The surface at issue lay along the edge of a beta sheet and on the neighbouring helices of a nuclear transport factor 2 family protein from Burkholderia multivorans. The binder was a 64-residue miniprotein with one helix and three strands. Nothing here was measured: the structures were computed, and every outcome was inferred from them.

Target sequence: MSAAMQRLIDKDQIRDVMLRYARGVDRRDWECVRSAFFEDCHDDHADFKGTRDAFIAWVRERHDAPSLLTSTHFLGNCLVEFASDSVAAVETYFVARLELAPQASEHRSMLDAKHADSTHNSRVQVFGRYVDRFEDHCAPRQTT

Starting binder sequence: MSLLEYLLFLALSIQFSDDSFFSDDSRNIIIAYIYFDDDDEPDAIVTVTVGPDGKIEIKIKRRN

A model of the two together, with the target as the first chain:
């Protein structure tokens, strides 16, 4: 298989990883989120697993909160720039909408005192981009 | 940095690496518009920037 063809396959797989992450977060499907992380590696790396598990637990604690009513992420532009056959920089644009129940109102009073006693749901519209490094990494033969 | 700043940054997350070496201007830029009622003007705007060195800057701008 040519290097050019392999890079097309790699781009498609990278984009699918980003999509599985977004879906997992939105559905509170944390095994789906975890699967997105581990599909970047050919080998199991304890360091990556430990870091990823801690990160997933942190996100889960916040997205499983009863006050978070809905979470919807739309992913868009996804630019993949290869630094080598095994390393890529990936920039993914996204829009997200969150809705939070009034019991999250502690942060409301910190941000806007005139709405501190409101019983309305809060809405958060997010525009941003993820910048990620993807590696086709097999452990210990990297540098020391 | 307030708790909300931490929550917004981490919930919107950097998944795979924050020490990218590919681009001099590689960074995450997240802008969140927060509405506490049915008004169509935001009550707070939170901007999160992650520089090439992985340092995070969070700015909050409140409506007057």
């Amino acid at each position: 298989m040519s290097a050019a063809m392999q890079r097309l396959i790699d781009k498609d797989q990278i984009r699918d990883v980003m999509l599985r992450y977004a879906r997992g977060v939105d559905r509170r499907d944390w095994e789906c989120v975890r699967s997105a992380f581990f599909e970047d590696c050919h080998d199991d790396h304890a360091d990556f697993k430990g870091t990823r598990d801690a990160f997933i637990a942190w996100v889960r604690e916040r997205h499983d909160a009863p006050s978070l009513l809905t979470s919807t992420h739309f992913l868009g532009n996804c630019l993949v720039e290869f630094a080598s056959d095994s390393v890529a920089a990936v920039e993914t644009y996204f829009v997200a909408r969150l809705e939070l129940a009034p019991q999250a109102s502690e942060h409301r009073s910190m941000l806007d005192a005139k709405h501190a006693d409101s019983t309305h749901n809060s809405r958060v519209q997010v525009f941003g981009r993820y910048v990620d490094r993807f590696e086709d990494h097999c452990a210990p033969r990297q540098t020391t | 940095m307030s708790l909300l700043e931490y929550l917004l940054f981490l919930a919107l997350s950097i998944q795979f690496s924050d020490d990218s070496f590919f681009s001099d201007d590689s960074r995450n830029i997240i802008i969140a518009y927060i509405y506490f009622d049915d008004d169509d003007e935001p009550d707070a705007i939170v901007t999160v920037t992650v520089g090439p060195d992985g340092k995070i800057e969070i700015k909050i701008k409140r409506r007057n």

At the outset, the binder's first strand, from Ile29 to Tyr35, paired through backbone hydrogen bonds with the target strand from Arg123 to Arg129. Just beyond it, binder Phe36 rested against target Leu111, His115 and Ser122. This design was the first running best.

Trial 1 introduced I34Y and Y35M and was predicted to bind more weakly. Binder Ile34 had touched target Val124, while Tyr35 had lain against target Arg123 and Gln125 and hydrogen-bonded to both. The variant could not be placed reliably, so what the new side chains did remained unknown. The starting design stayed.

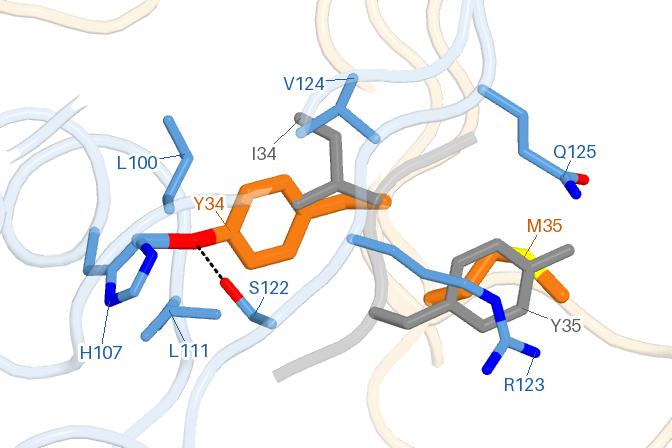
I34Y and Y35M near target Arg123, Val124 and Gln125, with old side chains gray, new ones orange and target residues blue. These views use one predicted model apiece and draw its polar contacts as dashes; the discussion ignores those that don't recur across predictions.

Trial 2 combined Y6L, I14P, I30L and R62Y, and the result was more likely to bind, by the model. In the loop after the binder's helix, Ile14 had only grazed the target, whereas Pro14 settled against target Met18, Tyr21 and Phe37. Proline's compact, nonpolar ring plausibly suited this hydrophobic patch. Binder Leu30 met target Val126 instead of Phe94, Tyr62 kept contact with target Leu111 without the arginine's hydrogen bonds, and position 6 remained marginal. No mutation could be credited alone, and all four entered the running best.

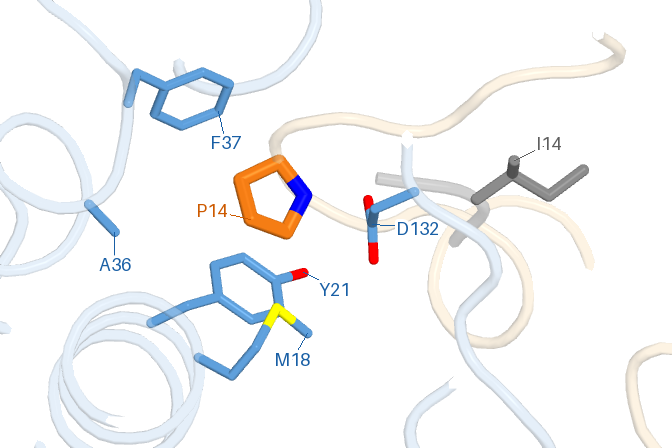
I14P near target Met18, Tyr21 and Phe37, with the old binder laid onto the new pose.

Trial 3, with I34Y and Y35Q, was predicted to destabilize the complex greatly. The pose shifted: binder Tyr34 took over the contacts that Tyr35 had made with target Arg123 and Gln125, and Gln35 moved to target His115 and Ser122. The strand had apparently slipped by one residue, keeping a tyrosine at that site, while binder Phe9 lost target Trp58 and Val59. Both mutations were dropped.

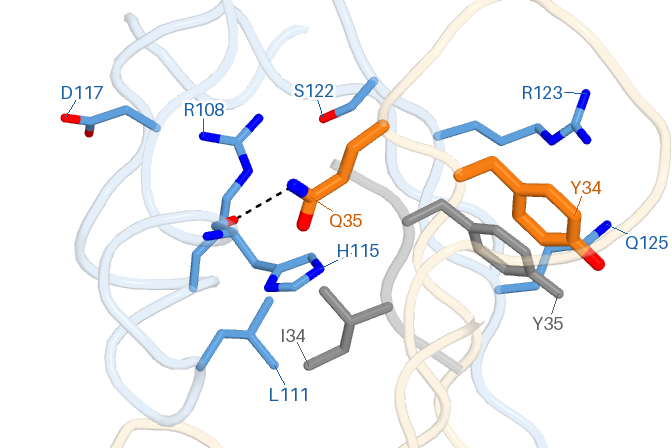
I34Y and Y35Q near target His115, Ser122, Arg123 and Gln125.

In trial 4, L10T, S26G, L30S and Y62E were together predicted to boost binding. On the binder's third strand, Glu62 formed a salt bridge with target Lys114, a charge pairing unavailable to tyrosine, and touched target Met110. Binder Thr10 kept the leucine's contact with target Val126 and added a backbone hydrogen bond to Tyr130. Gly26 gave up a hydrogen bond to target Arg129, and Ser30 only brushed the sheet, so the gain came despite some lost contacts. This became the running best.

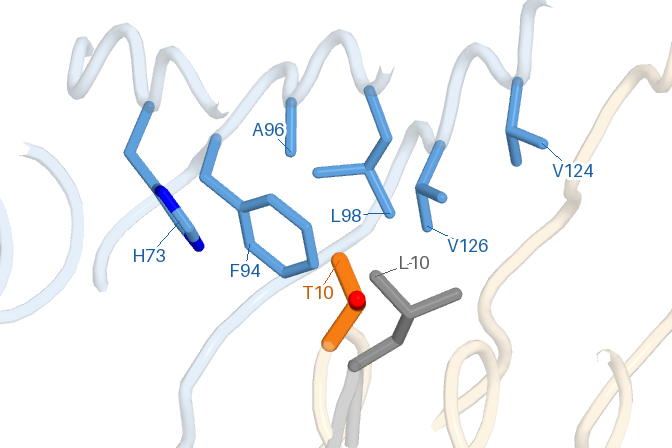
L10T near target Phe94, Leu98 and Val126.

Trial 5 brought F9E, Q15G, F16K and S17Q, leaving a design much less likely to bind, by the model. Binder Phe9 had lain against target Val25, Trp58, Val59 and His63, and Gln15 against target Phe37, Asp132 and Phe134; positions 16 and 17 had made only faint contact. With no dependable pose, the loss could not be traced to any one mutation, and the set was discarded.

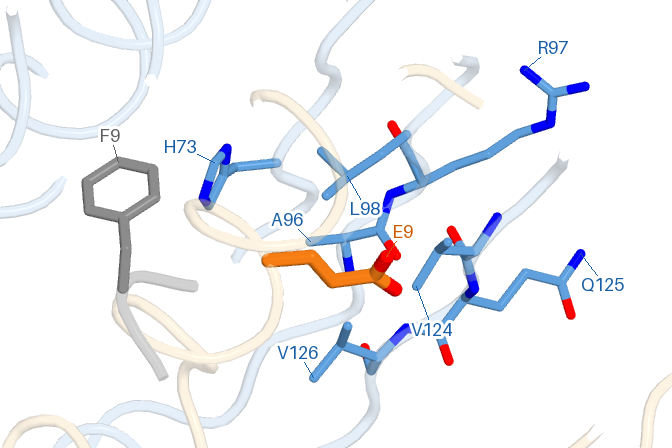
F9E with the variant laid onto the earlier pose, near target His73, Leu98 and Val126.

The mutations of trial 6, L7R, F16L, S17H and D19N, were expected to hurt badly. Neutral Asn19 lost the salt bridge that binder Asp19 had made with target Arg133, and neither Arg7 nor His17 found a steady partner. Binder Leu16 reached target Ala89, Val131 and Arg133, but the pose moved and binder Leu6 left target Leu98 and Leu100. A charge at position 7, previously close to two target valines, may have contributed. None was kept.

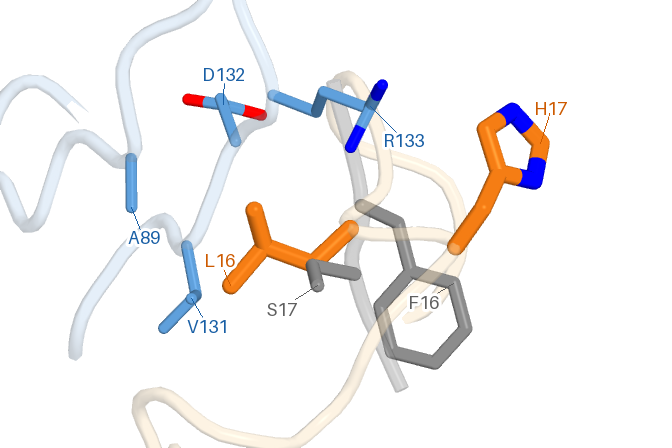
F16L and S17H near target Ala89, Val131 and Arg133, with the old binder laid onto the new pose.

Trial 7 tested S2N, S17F, Y35W and F36S and was predicted to bind far more weakly. Binder Trp35 preserved the pairing with target Arg123, Phe17 leaned on target Arg133, and Asn2 stayed peripheral. Ser36 hydrogen-bonded to target Ser122 but lost the phenylalanine's contacts with target Leu111, Lys114 and His115. Removing that broad nonpolar face was the likeliest cause, though it was not tested alone. The running best stood.

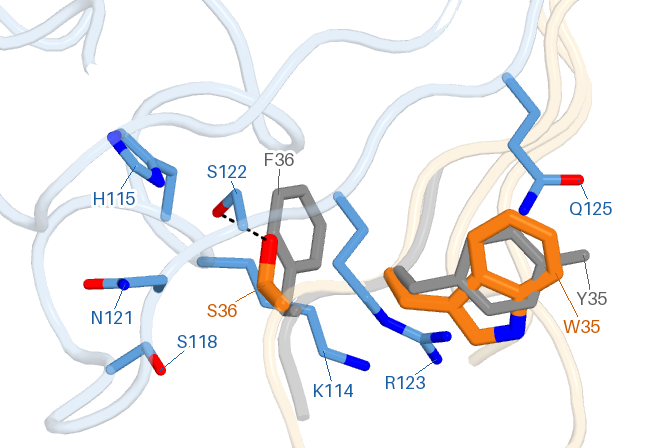
F36S and Y35W near target Lys114, His115, Ser122 and Arg123.

Trial 8 paired E5R with A44F, which was predicted to diminish binding sharply. Glu5, on the binder's helix, had formed a salt bridge with target Arg62, and Ala44 had just reached target Leu111. No trustworthy pose emerged. Repulsion between two arginines was a reasonable suspicion, as was crowding by the phenylalanine, and the pair was rejected.

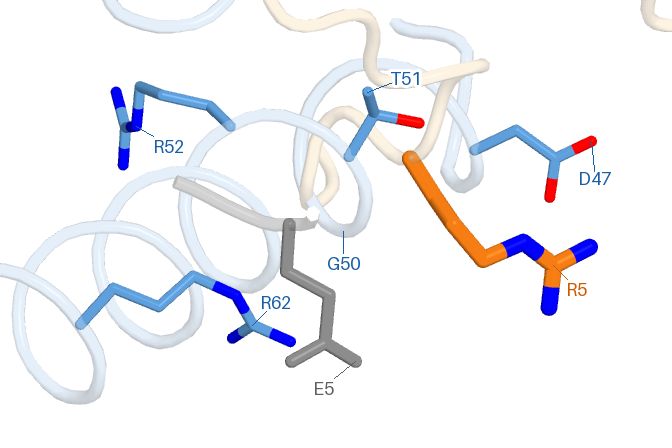
E5R with the variant laid onto the earlier pose, near target Asp47, Arg52 and Arg62.

With L3F and S30W, trial 9 was less likely to bind, by the model. Binder Phe3 kept the leucine's contacts with target Leu111, Asp112 and His115 but exchanged Leu100 for Val124, and Trp30 pressed against target Val126. Elsewhere, binder Asn28 lost its hydrogen bond to target Arg129. The larger rings may have disturbed the fit, but the contacts gave no clear explanation. Neither was retained.

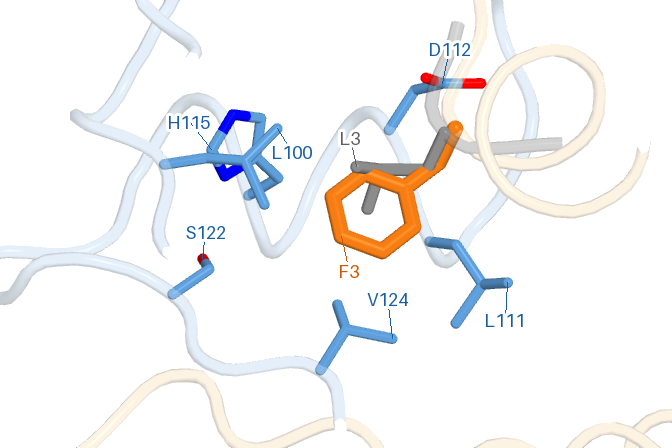
L3F near target Leu100, Leu111, His115 and Val124.

Trial 10 made F9E and S13G and was predicted to stabilize the complex. Binder Glu9 still lay against target Trp58 and Val59, as phenylalanine had, and added a salt bridge with target Arg62 and a hydrogen bond to His63. Glutamate seemed to suit a site with a nonpolar wall and a basic rim. Gly13 surrendered the serine's hydrogen bond to target Asp132. Both joined the running best. Since F9E had also appeared in trial 5, that loss probably involved the accompanying loop mutations.

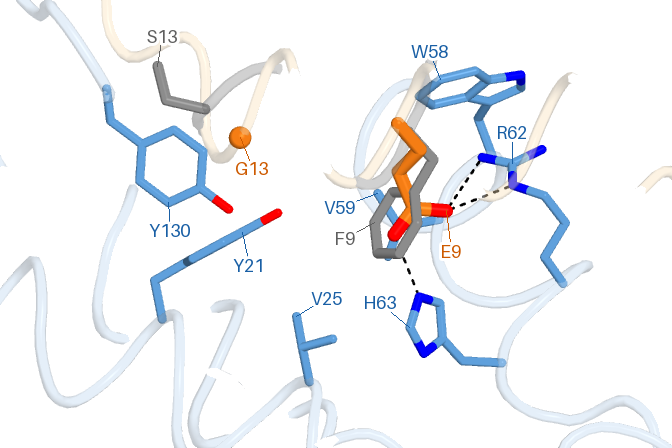
F9E and S13G near target Tyr21, Trp58, Arg62, His63 and Tyr130.

In trial 11, P14Q and F36W were expected to hurt. Binder Gln14 kept target Tyr21 but traded Met18 and Tyr130 for Phe37 and Phe55, while binder Phe16 lost target Val17 and Met18. Trp36 gained a hydrogen bond to target Ser122 yet no longer touched Leu111. New contacts apparently did not repay the nonpolar ones lost, and the running best was unchanged.

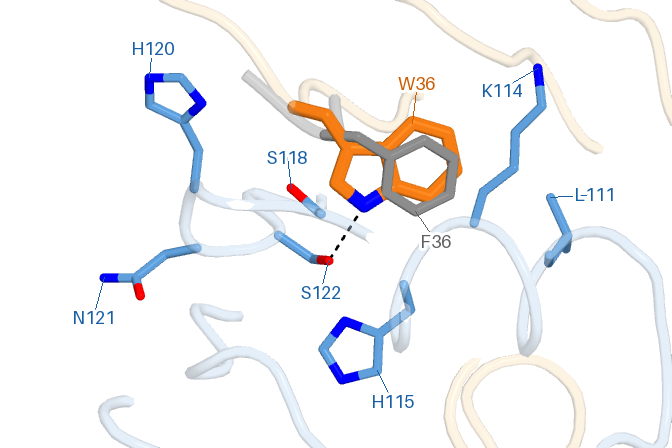
F36W near target Leu111, His115, His120 and Ser122.

Trial 12 introduced L3K, L4Q, P14M and I60V and was predicted to destabilize the complex severely. Binder Leu3 had nestled among target Leu100, Leu111 and His115, and Ile60 had also touched Leu111. In the shifted pose, Lys3, Gln4 and Val60 had no lasting contacts, and Met14 merely skimmed target Val126. Polar and shorter side chains probably served the hydrophobic patch around target Leu111 poorly. All four were set aside.

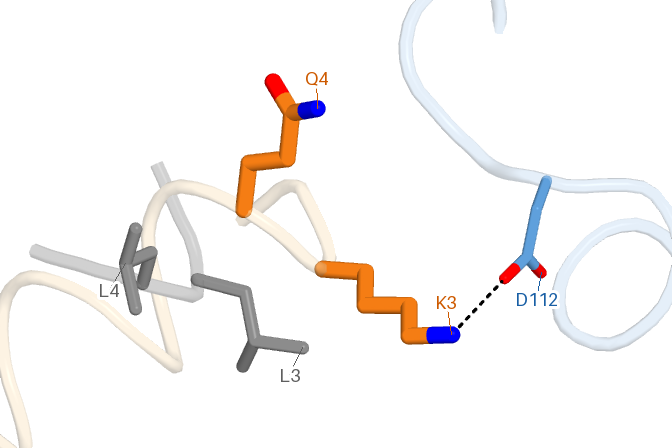
L3K and L4Q near target Asp112, with the old binder laid onto the new pose.

For trial 13, F16K, S17Q, F21L and I31V were predicted to diminish binding greatly. Binder Phe16 had by now settled among target Val17, Met18, Ala36, Phe37 and Phe134; of these, Lys16 kept only Phe37, as might be expected of a charge in a nonpolar hollow. Gln17 lost the serine's hydrogen bond to target Arg133, while Leu21 still touched that residue. Binder Val31 paired with target Arg129 instead of Phe127, suggesting another slip of the strand. The variant was abandoned.

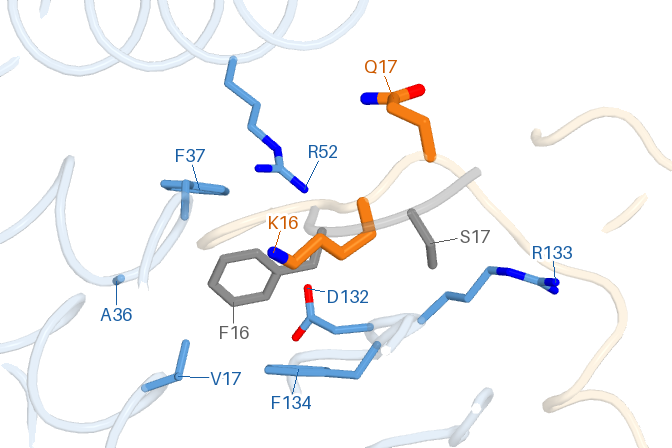
F16K and S17Q near target Val17, Phe37, Arg133 and Phe134.

Trial 14, carrying L6P, E9H, I31M and E62D, was far less likely to bind, by the model. Binder Leu6 had touched target Leu98 and Leu100, Ile31 had paired with target Phe127, and Glu9 and Glu62 had both formed salt bridges. The model found no convincing placement. Proline could have broken the helix, and histidine lacked the charge that complemented target Arg62. Nothing was carried forward.

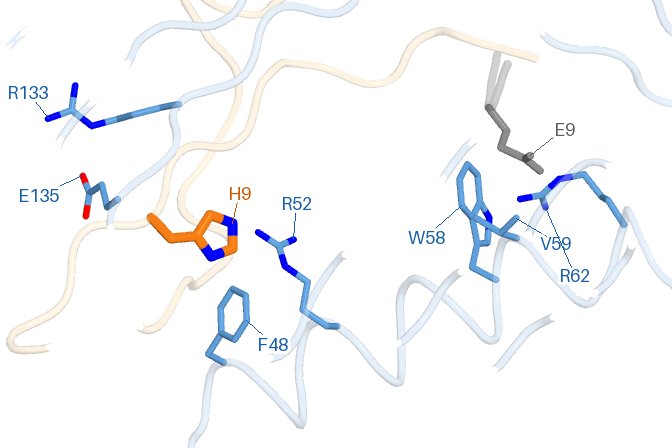
E9H with the variant laid onto the earlier pose, near target Trp58, Val59 and Arg62.

Trial 15 combined L4Y, E9P, L12F and D37N and was predicted to bind much more weakly. Binder Leu4 and Leu12 had hardly engaged the target, and Asp37 had bonded to target Arg123 through its backbone. The pose was uncertain, but a proline at position 9 would remove the acid facing target Arg62 and probably distort the helix. The running best remained.

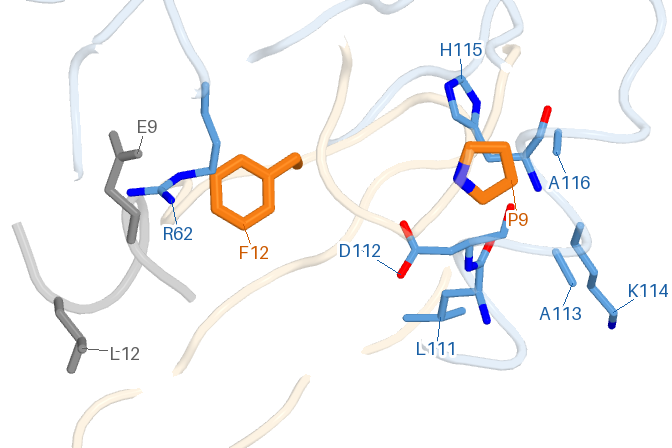
E9P and L12F with the variant laid onto the earlier pose, near target Arg62, Leu111 and Lys114.

In trial 16, E9P, Q15N, S30Q and Y35R were expected to hurt considerably. Binder Gln15 and Ser30 had made only light contact, whereas Glu9 had engaged target Arg62 and His63, and Tyr35 target Arg123 and Gln125. Again no pose was credible. Besides the helix proline, an arginine beside target Arg123 may have been unfavorable. These mutations were also left out.

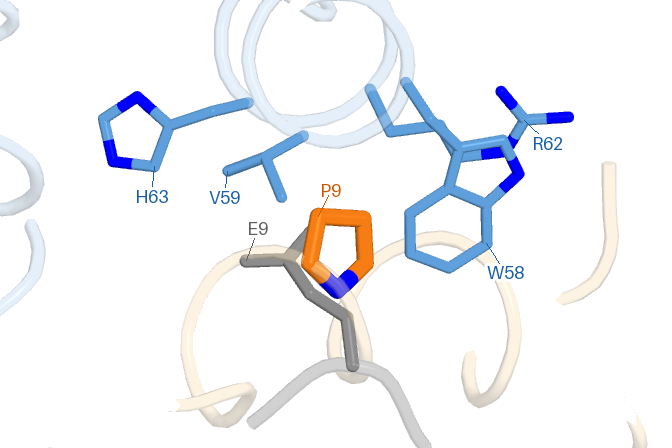
E9P near target Trp58, Val59, Arg62 and His63.

The overall best was the design from trial 10, carrying Y6L, F9E, L10T, S13G, I14P, S26G, I30S and R62E relative to the start. It had a confidently modelled interface and was predicted to bind far more tightly than the starting design.

Final binder sequence: MSLLELLLETALGPQFSDDSFFSDDGRNISIAYIYFDDDDEPDAIVTVTVGPDGKIEIKIKERN

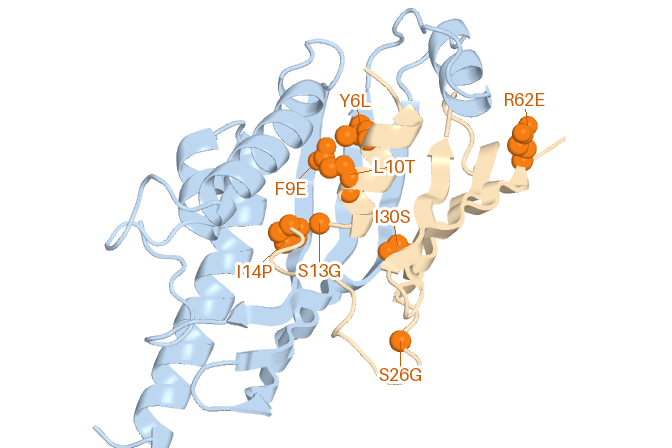
The final complex, with the target pale blue, the binder pale orange and side chains that differ from the start as orange spheres.

Although no mutation was tested alone, the predictions favored a consistent pattern. They favored a binder strand held in register along target Arg123 to Phe127, with Ile31, Tyr33, Ile34 and Tyr35. They favored nonpolar binder side chains on the hydrophobic patches: Leu3, Phe36 and Ile60 around target Leu111, Leu6 against target Leu98 and Leu100, and Pro14 and Phe16 around target Met18. Acids suited the basic rims, with binder Glu5 and Glu9 facing target Arg62 and binder Glu62 facing target Lys114. The predictions argued against sets of mutations that put proline inside the helix, a positive charge at binder positions 3, 5, 7 or 16, or replacements for Ile34, Tyr35 or Phe36.